The starting design is a 121-residue nanobody modelled against small ribosomal subunit protein uS15.

Target sequence: MAITQERKNQLINEFKTHESDTGSPEVQIAILTDSINNLNEHLRTHKKDHHSRRGLLKMVGKRRNLLTYLRNKDVTRYRELINKLGLRR

Starting nanobody: QVQLVESGGGLVQPGGSLRLSCAASGIDGNISYAGWYRQAPGKQRELVARSIGSVTPDYADSVKGRFTISRDNDKSTVYLQMNSLKPEDTAVYYCNIQLLYVDPDGYEESWGQGTQVTVSS

Modelled complex:
């Protein structure tokens, strides 16, 4: 259950920090959050898919690193992002 | 402990509408993820609609344009508006709510017990 190009474009548009932004921490974290959810859903019915489970762990780690980076660089942007994604501290 | 109570299911004619509700109790704060799933007899449970934070909701292709997920954070309630119902929408509908944590990463999940939707003439 991979993210579609349509969903990815939607997330880019909703999280871009300026008109041409396709790779800011906000965009990357939003795409990762959606992808993590998709992979969790896949693993509910494919519990022996260890390759996908390893991929899930990598995505969670990458999101954590990006969140830490954003928090250290701009706490206001960090707070707005976690609120918009409904993430809890 | 988060507890979910679904309601709003029932018997409806093709083309009709129903609004499902999922009231959550025991939540201190905003819901991170809300999803509606359905399971027809003999089939696997499938995702119908999902809402992640304030991101535009995502829908299964079979229900796009007909179903709308929404939520009222003040009431800790998630809704599924189902319009233009078809016999193939007949299933038990389940609400799923998740609380997603960062720093450190964490995850809590609750499911409702389900509400039957039957679309039949």
């Amino acid at each position: 259950m991979a993210i579609t190009q349509e969903r990815k474009n939607q997330l880019i548009n909703e999280f871009k920090t300026h008109e041409s932004d396709t790779g800011s921490p906000e965009v990357q974290i939003a795409i990762l959050t959606d992808s993590i959810n998709n992979l969790n859903e896949h693993l509910r019915t494919h519990k022996k898919d260890h390759h996908s489970r390893r991929g899930l762990l990598k995505m969670v780690g990458k999101r954590r690193n990006l969140l830490t980076y954003l928090r250290n660089k701009d706490v206001t942007r960090y707070r707005e992002l976690i609120n918009k994604l409904g993430l809890r501290r | 402990q988060v507890q979910l109570v679904e309601s709003g299911g029932g018997l409806v004619q093709p083309g009709g509408s129903l609004r499902l509700s999922c009231a959550a109790s025991g939540i201190d704060g905003n819901i991170s993820y809300a999803g509606w799933y359905r399971q027809a007899p003999g089939k696997q449970r499938e995702l119908v609609a999902r809402s992640i934070g304030s991101v535009t909701p995502d829908y299964a292709d079979s229900v796009k344009g007909r179903f709308t997920i929404s939520r009222d954070n003040d009431k800790s309630t998630v809704y599924l508006q189902m319009n233009s119902l078809k016999p193939e929408d007949t299933a038990v509908y389940y609400c799923n709510i998740q609380l997603l944590y960062v720093d450190p990463d964490g995850y809590e999940e609750s499911w409702g017990q389900g509400t039957q939707v039957t679309v039949s003439s």

Numbering runs sequentially along each chain and follows no antibody scheme. Structures and effects on binding are all computed, so they are plausible estimates rather than measurements.

The nanobody's CDR1 and CDR3 meet the target's C-terminal loop, where binder Leu100 and Val102 form backbone hydrogen bonds with target Arg88. CDR2 lies against the target's helices, with binder Arg50 pairing with target Asp34. Each design below is compared with the baseline, the best design so far, and every mutation is in the binder.

Q: Ile52 in CDR2 rests against target Asn37. How does predicted binding shift, if at all, with Ile52Met?

A: It hardly shifts, and the baseline stays. Methionine reaches target Thr33, Asp34 and Leu85 instead, apparently trading one set of contacts for an equivalent one.

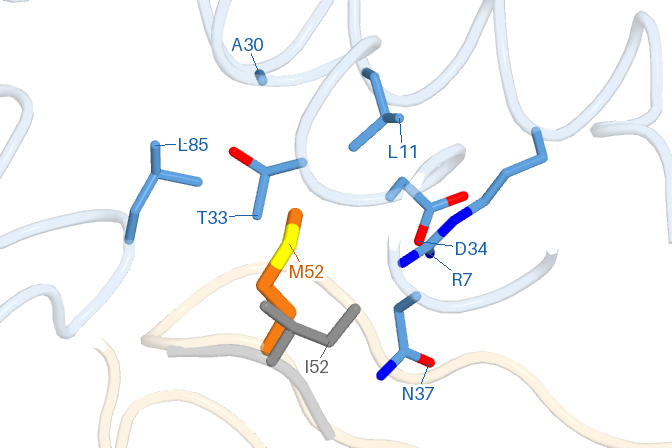
Ile52Met near target Thr33, Asp34, Asn37 and Leu85, with the old side chain gray, the new one orange and target residues blue. In every panel, a dashed line is a polar contact in that particular model; some don't hold up in repeat predictions, and the text doesn't count them.

Q: Pro57 in CDR2 only grazes target Arg7. What verdict does Pro57Ala get?

A: Neutral; predicted binding is flat, so proline stays. Alanine brushes target Arg7 and Gln10, while binder Tyr33 gains hydrogen bonds to target Thr33 and Asp34. Position 57 seems too peripheral to matter much.

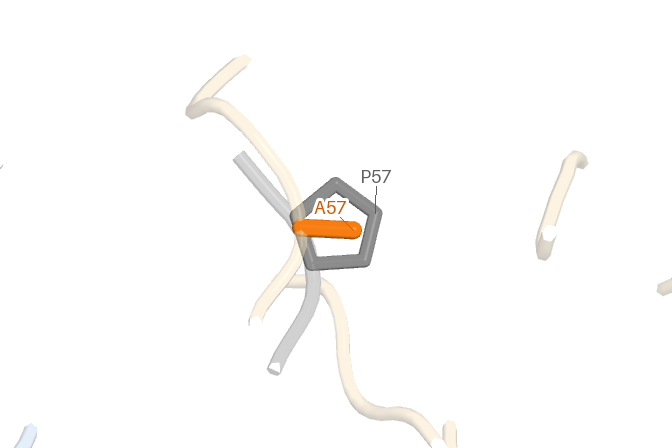
Pro57Ala, with no target residue close enough to be drawn.

Q: Leu99 in CDR3 lies against target Arg88. Is Leu99Met an upgrade or a downgrade?

A: Neither; it is a predicted sideways move and is not kept. Methionine makes the same contact, presumably covering the arginine about as well as leucine does.

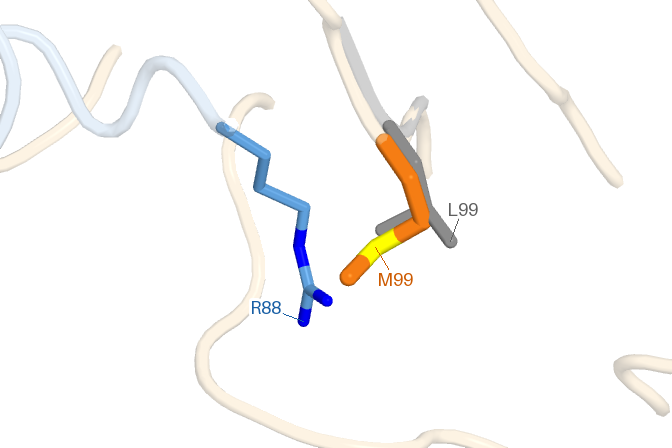
Leu99Met beside target Arg88.

Q: Val55 in CDR2 touches target Phe15. True or false: Val55Leu would outperform the baseline.

A: False, the two are predicted to tie, and valine stays. Leucine also reaches target Leu11, but binder Thr56 loses its backbone hydrogen bond to target Gln10. Gains and losses may cancel.

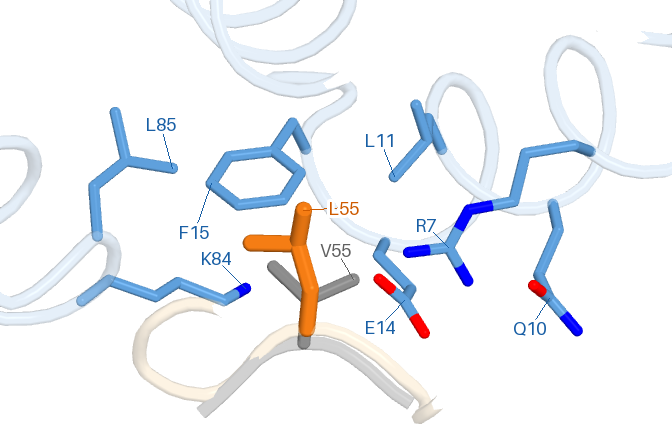
Val55Leu near target Gln10, Leu11 and Phe15.

Q: Gly53 in CDR2 skims target Lys84, Leu85 and Gly86. Which way does Gly53Asp move predicted binding?

A: Sharply downward, so it is dropped. The complex can no longer be modelled reliably. Glycine probably lets the loop approach the target backbone closely, leaving little room for a side chain.

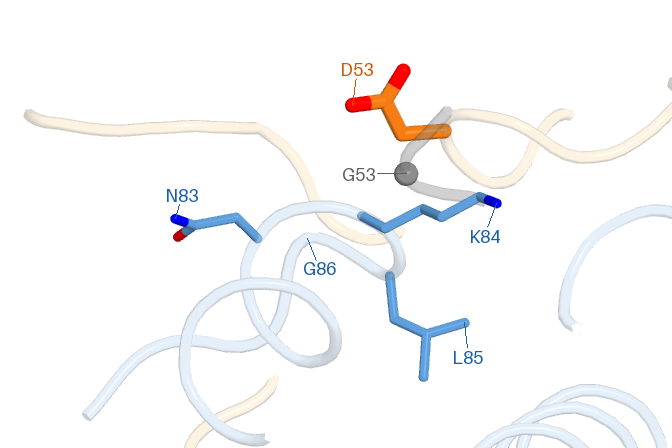
Gly53Asp beside target Asn83, Lys84, Leu85 and Gly86.

Q: What is the verdict on Gly53Tyr, which replaces the same glycine beside target Lys84 to Gly86?

A: Unfavourable; predicted binding goes down, and glycine stays. Tyrosine leans on target Lys84, but binder Ser54 loses its backbone-to-backbone hydrogen bond with that residue. The ring may push the loop out of place.

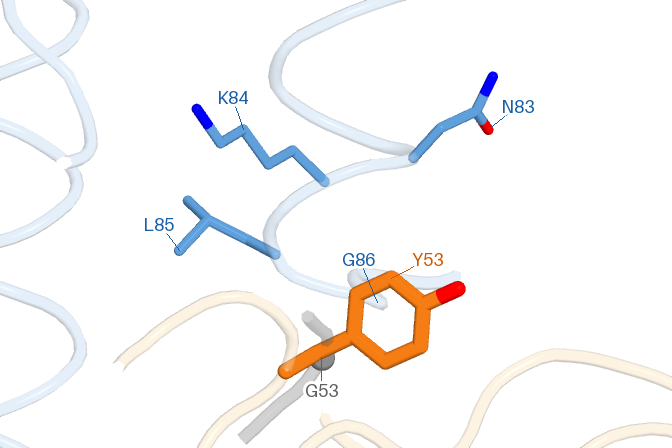
Gly53Tyr beside target Asn83, Lys84, Leu85 and Gly86.

Q: Ser54 in CDR2 hydrogen-bonds to the backbone of target Lys84. Asp105 in CDR3 touches target Val60 and forms a salt bridge with target Arg64. Is Ser54Lys with Asp105Ala an upgrade or a downgrade?

A: A predicted upgrade, and the pair enters the baseline. Lys54 keeps the backbone-to-backbone bond and lies along target Lys84, while Ala105 makes no lasting contact. The salt bridge appears dispensable, but neither mutation can be credited alone.

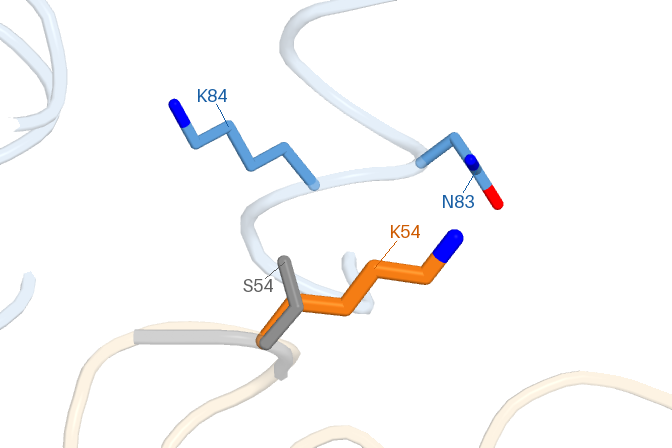
Ser54Lys near target Asn83 and Lys84.

Q: Tyr101 in CDR3 rests on target Arg88. True or false: Tyr101Glu would beat the baseline.

A: False, it is predicted to underperform and is discarded. Glutamate makes a backbone hydrogen bond to target Arg63 but no salt bridge with Arg88, and binder Asn30 loses its bond to target Arg88. An aromatic face probably suits this arginine better than an opposite charge here.

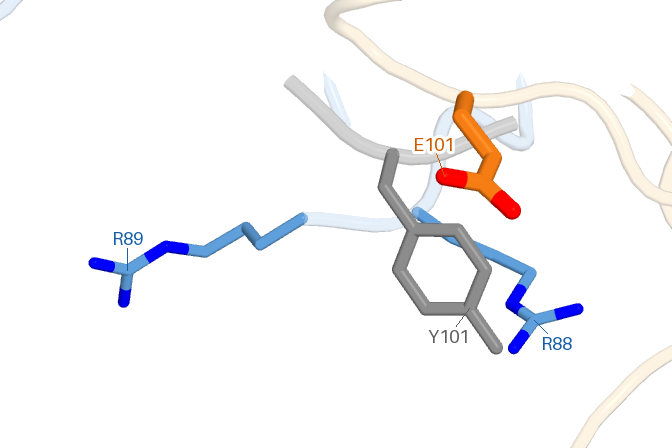
Tyr101Glu near target Arg88 and Arg89.

Q: Glu109 in CDR3 forms a salt bridge with target Arg44. How does predicted binding respond to Glu109Leu?

A: It shifts downward, so glutamate stays. Leucine still touches target Arg44 but cannot pair with its charge, which likely accounts for the loss.

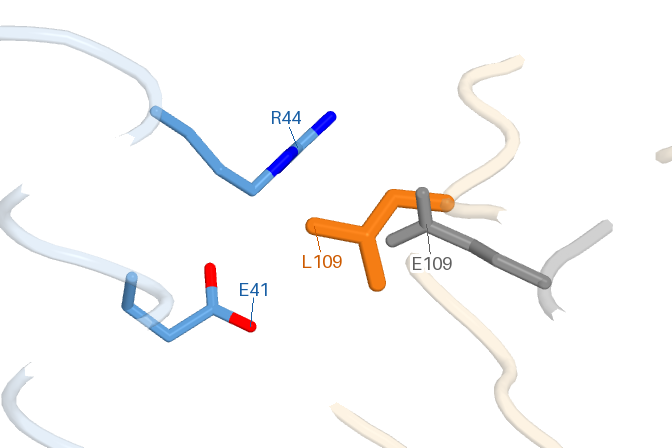
Glu109Leu near target Glu41 and Arg44.

Q: Gln98 in CDR3 lightly contacts target Asn37 and Arg44. What verdict does Gln98Asn earn?

A: Unfavourable; predicted binding falls, and it is set aside. The shorter amide grazes only target Arg44, and binder Arg50 loses its hydrogen bond to target Asn37. Glutamine's reach may support this patch, though such faint contacts explain little.

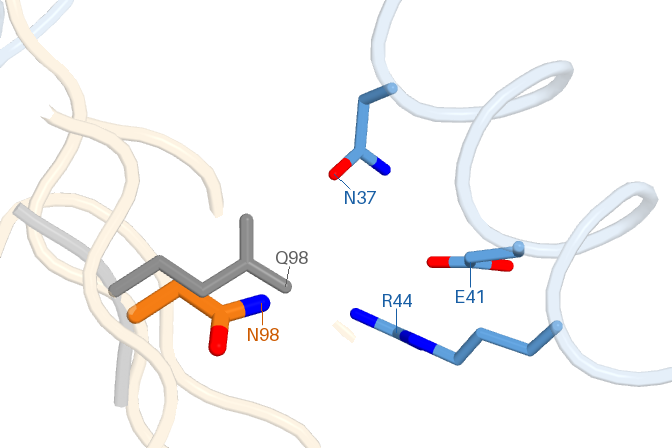
Gln98Asn near target Asn37, Glu41 and Arg44.

Q: Tyr107 in CDR3 only brushes target Arg44 in the current baseline. Is Tyr107Arg an upgrade or a downgrade?

A: An upgrade in the prediction, and it is carried forward. The arginine sits near target Arg44 despite their like charges. Binder Val102 and Pro104 gain contacts with target Ile82 and Val60, while others are lost around target Asn37 and Leu87. The loop may settle differently, but the contacts do not clearly explain the gain.

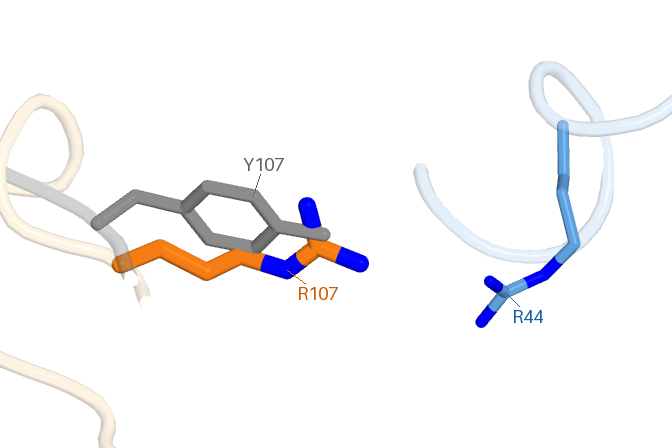
Tyr107Arg beside target Arg44.

Q: Arg107 now sits near the positive charge of target Arg44. True or false: Arg107Glu would outperform the baseline.

A: False, it is expected to do worse, and arginine stays. Glutamate finds no stable contact with the target. Opposite charges apparently offer little unless the geometry lets them meet.

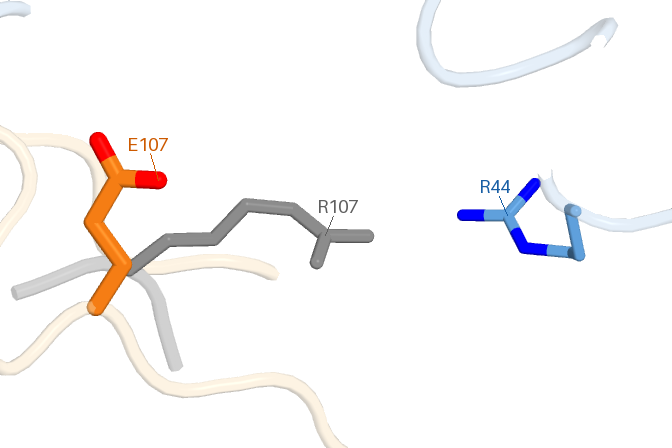
Arg107Glu beside target Arg44.

Q: Gly29 in CDR1 grazes target Arg88, and Gly53 skims target Lys84 to Gly86. What happens to predicted binding with Gly29Ile plus Gly53Leu?

A: It drops steeply, and both glycines stay. No dependable binding pose emerges. Crowding at position 53 would fit the earlier designs, but the share due to Gly29Ile is unknown.

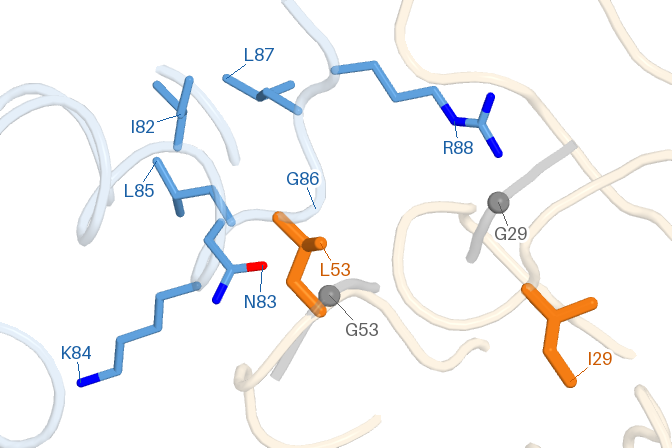
Gly29Ile and Gly53Leu laid onto the earlier design's pose, beside target residues Ile82 to Arg88.

Q: Leu100 in CDR3 bonds backbone to backbone with target Arg88. What is the verdict on Leu100Trp?

A: Favourable; predicted binding goes up, and this becomes the baseline. Tryptophan keeps that bond and spreads across target Thr33, Asn37 and Leu87. Binder Tyr33 and Arg50 regain their contacts with target Asn37, and binder Asn30 bonds to target Asn83. The broad ring probably fills space between the target's helix and terminal loop.

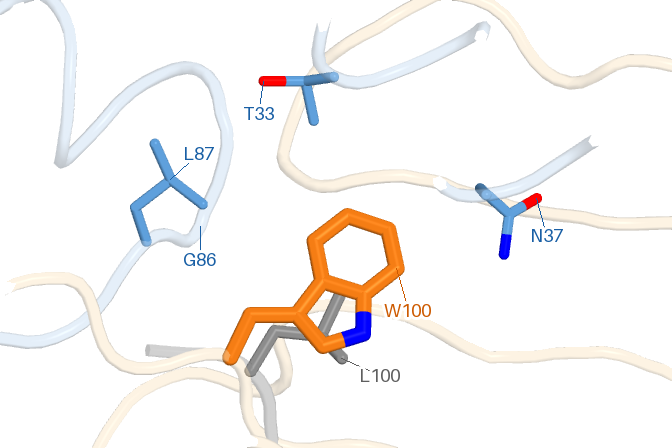
Leu100Trp among target Thr33, Asn37, Gly86 and Leu87.

Q: Leu99 still lies against target Arg88. Is Leu99His an upgrade or a downgrade?

A: Neither; the predictions are about level, and leucine stays. Histidine keeps the contact and adds a hydrogen bond to target Arg88, which may merely replace one with water. As with methionine, the position seems tolerant.

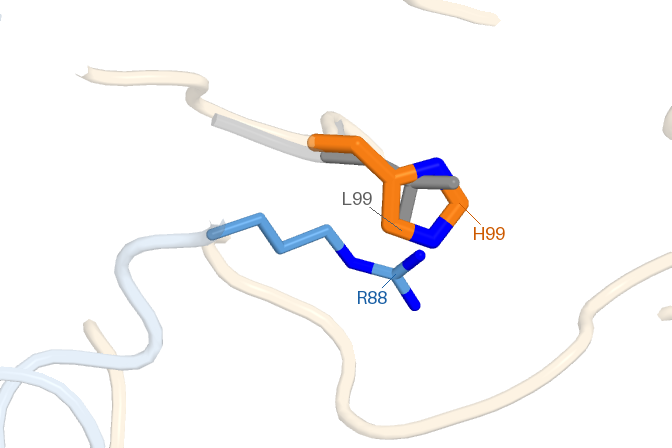
Leu99His beside target Arg88.

Q: Tyr33 in CDR1 rests against target Asn37, and Asn96 in CDR3 just reaches target Arg44. True or false: Tyr33Gln with Asn96Glu would beat the baseline.

A: False, it is predicted to do far worse and is dropped. Gln33 hydrogen-bonds to target Asn37 and Glu96 forms a salt bridge with target Arg44, but binder Arg50 and Asn30 lose their bonds to target Asn37 and Asn83. New polar pairs may not repay the lost aromatic packing, though either mutation could be responsible.

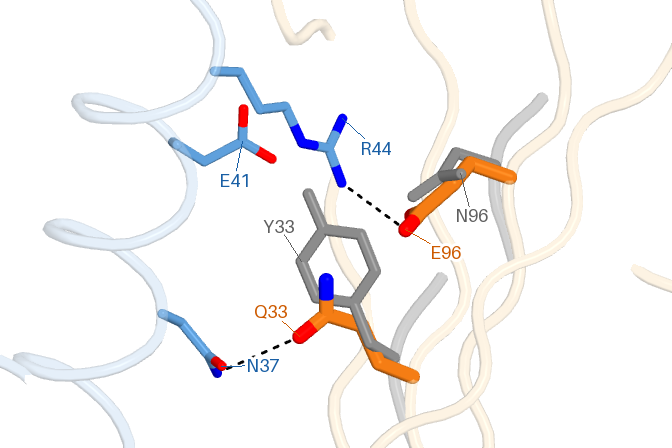
Tyr33Gln and Asn96Glu near target Asn37, Glu41 and Arg44.

Q: Asp28 in CDR1 now forms a salt bridge with target Arg88. How does predicted binding shift with Asp28Pro?

A: It stays about level, and the baseline is unchanged. Proline holds target Arg88 through a backbone hydrogen bond instead, suggesting that the charge is not essential here.

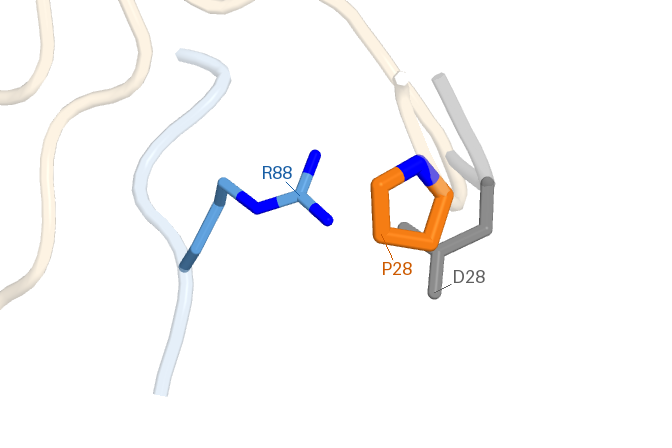
Asp28Pro beside target Arg88.

Q: Gly53 skims target Lys84 to Gly86, and Asp103 in CDR3 now only grazes target Arg71, Arg88 and Arg89. What verdict does Gly53Asp with Asp103Ser get?

A: Unfavourable; predicted binding declines, and neither is kept. Asp53 presses against target Gly86, Ser103 brushes target Arg88 and Arg89, and binder Val55 loses touch with target Leu11. Gly53Asp is the likelier cause, given its earlier result alone, but Asp103Ser is untested by itself.

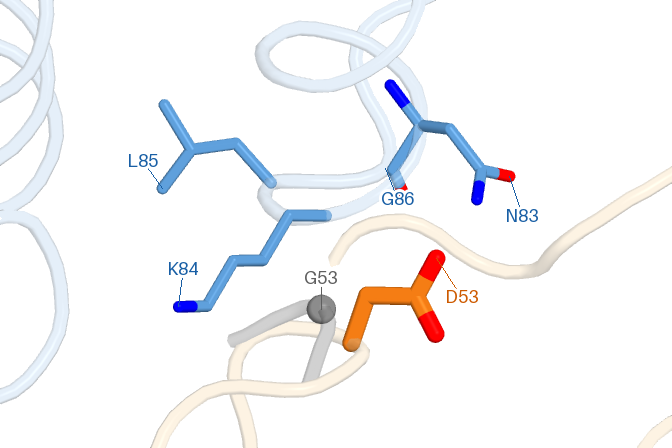
Gly53Asp beside target Asn83, Lys84, Leu85 and Gly86.

The best design overall carries Ser54Lys, Asp105Ala, Tyr107Arg and Leu100Trp. It is predicted to bind far better than the start, with a confidently modelled interface.

Final nanobody: QVQLVESGGGLVQPGGSLRLSCAASGIDGNISYAGWYRQAPGKQRELVARSIGKVTPDYADSVKGRFTISRDNDKSTVYLQMNSLKPEDTAVYYCNIQLWYVDPAGREESWGQGTQVTVSS

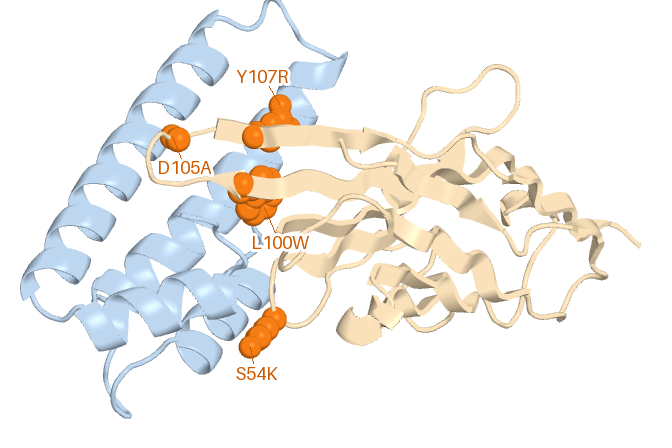
The final complex, with the target pale blue, the binder pale orange and side chains that differ from the start as orange spheres.

The predictions favor a binder that grips the target's C-terminal loop by its backbone, with binder positions 100 and 102 bonded to target Arg88 and position 54 to target Lys84. They prefer a large aromatic at binder position 100, spanning target Thr33, Asn37 and Leu87, along with tyrosine at 101 against target Arg88 and glycine at 53.

Along the target's helices, the favored binder keeps Glu109 paired with target Arg44, glutamine at 98 and arginine at 107, although the reasons for the last two are unclear. Binder Arg50 at target Asp34, Tyr37 at target Glu41 and Thr56 at target Glu14 persist in the interface but are never varied. Binder positions 28, 52, 55, 57 and 99 accept the substitutions tried without predicted gain.

The predictions argue against adding a side chain at binder position 53, removing the charge at 109, or combining Tyr33Gln with Asn96Glu. They also discourage placing acids on the binder merely because a target arginine is nearby: close fit appears to count for more than charge matching alone.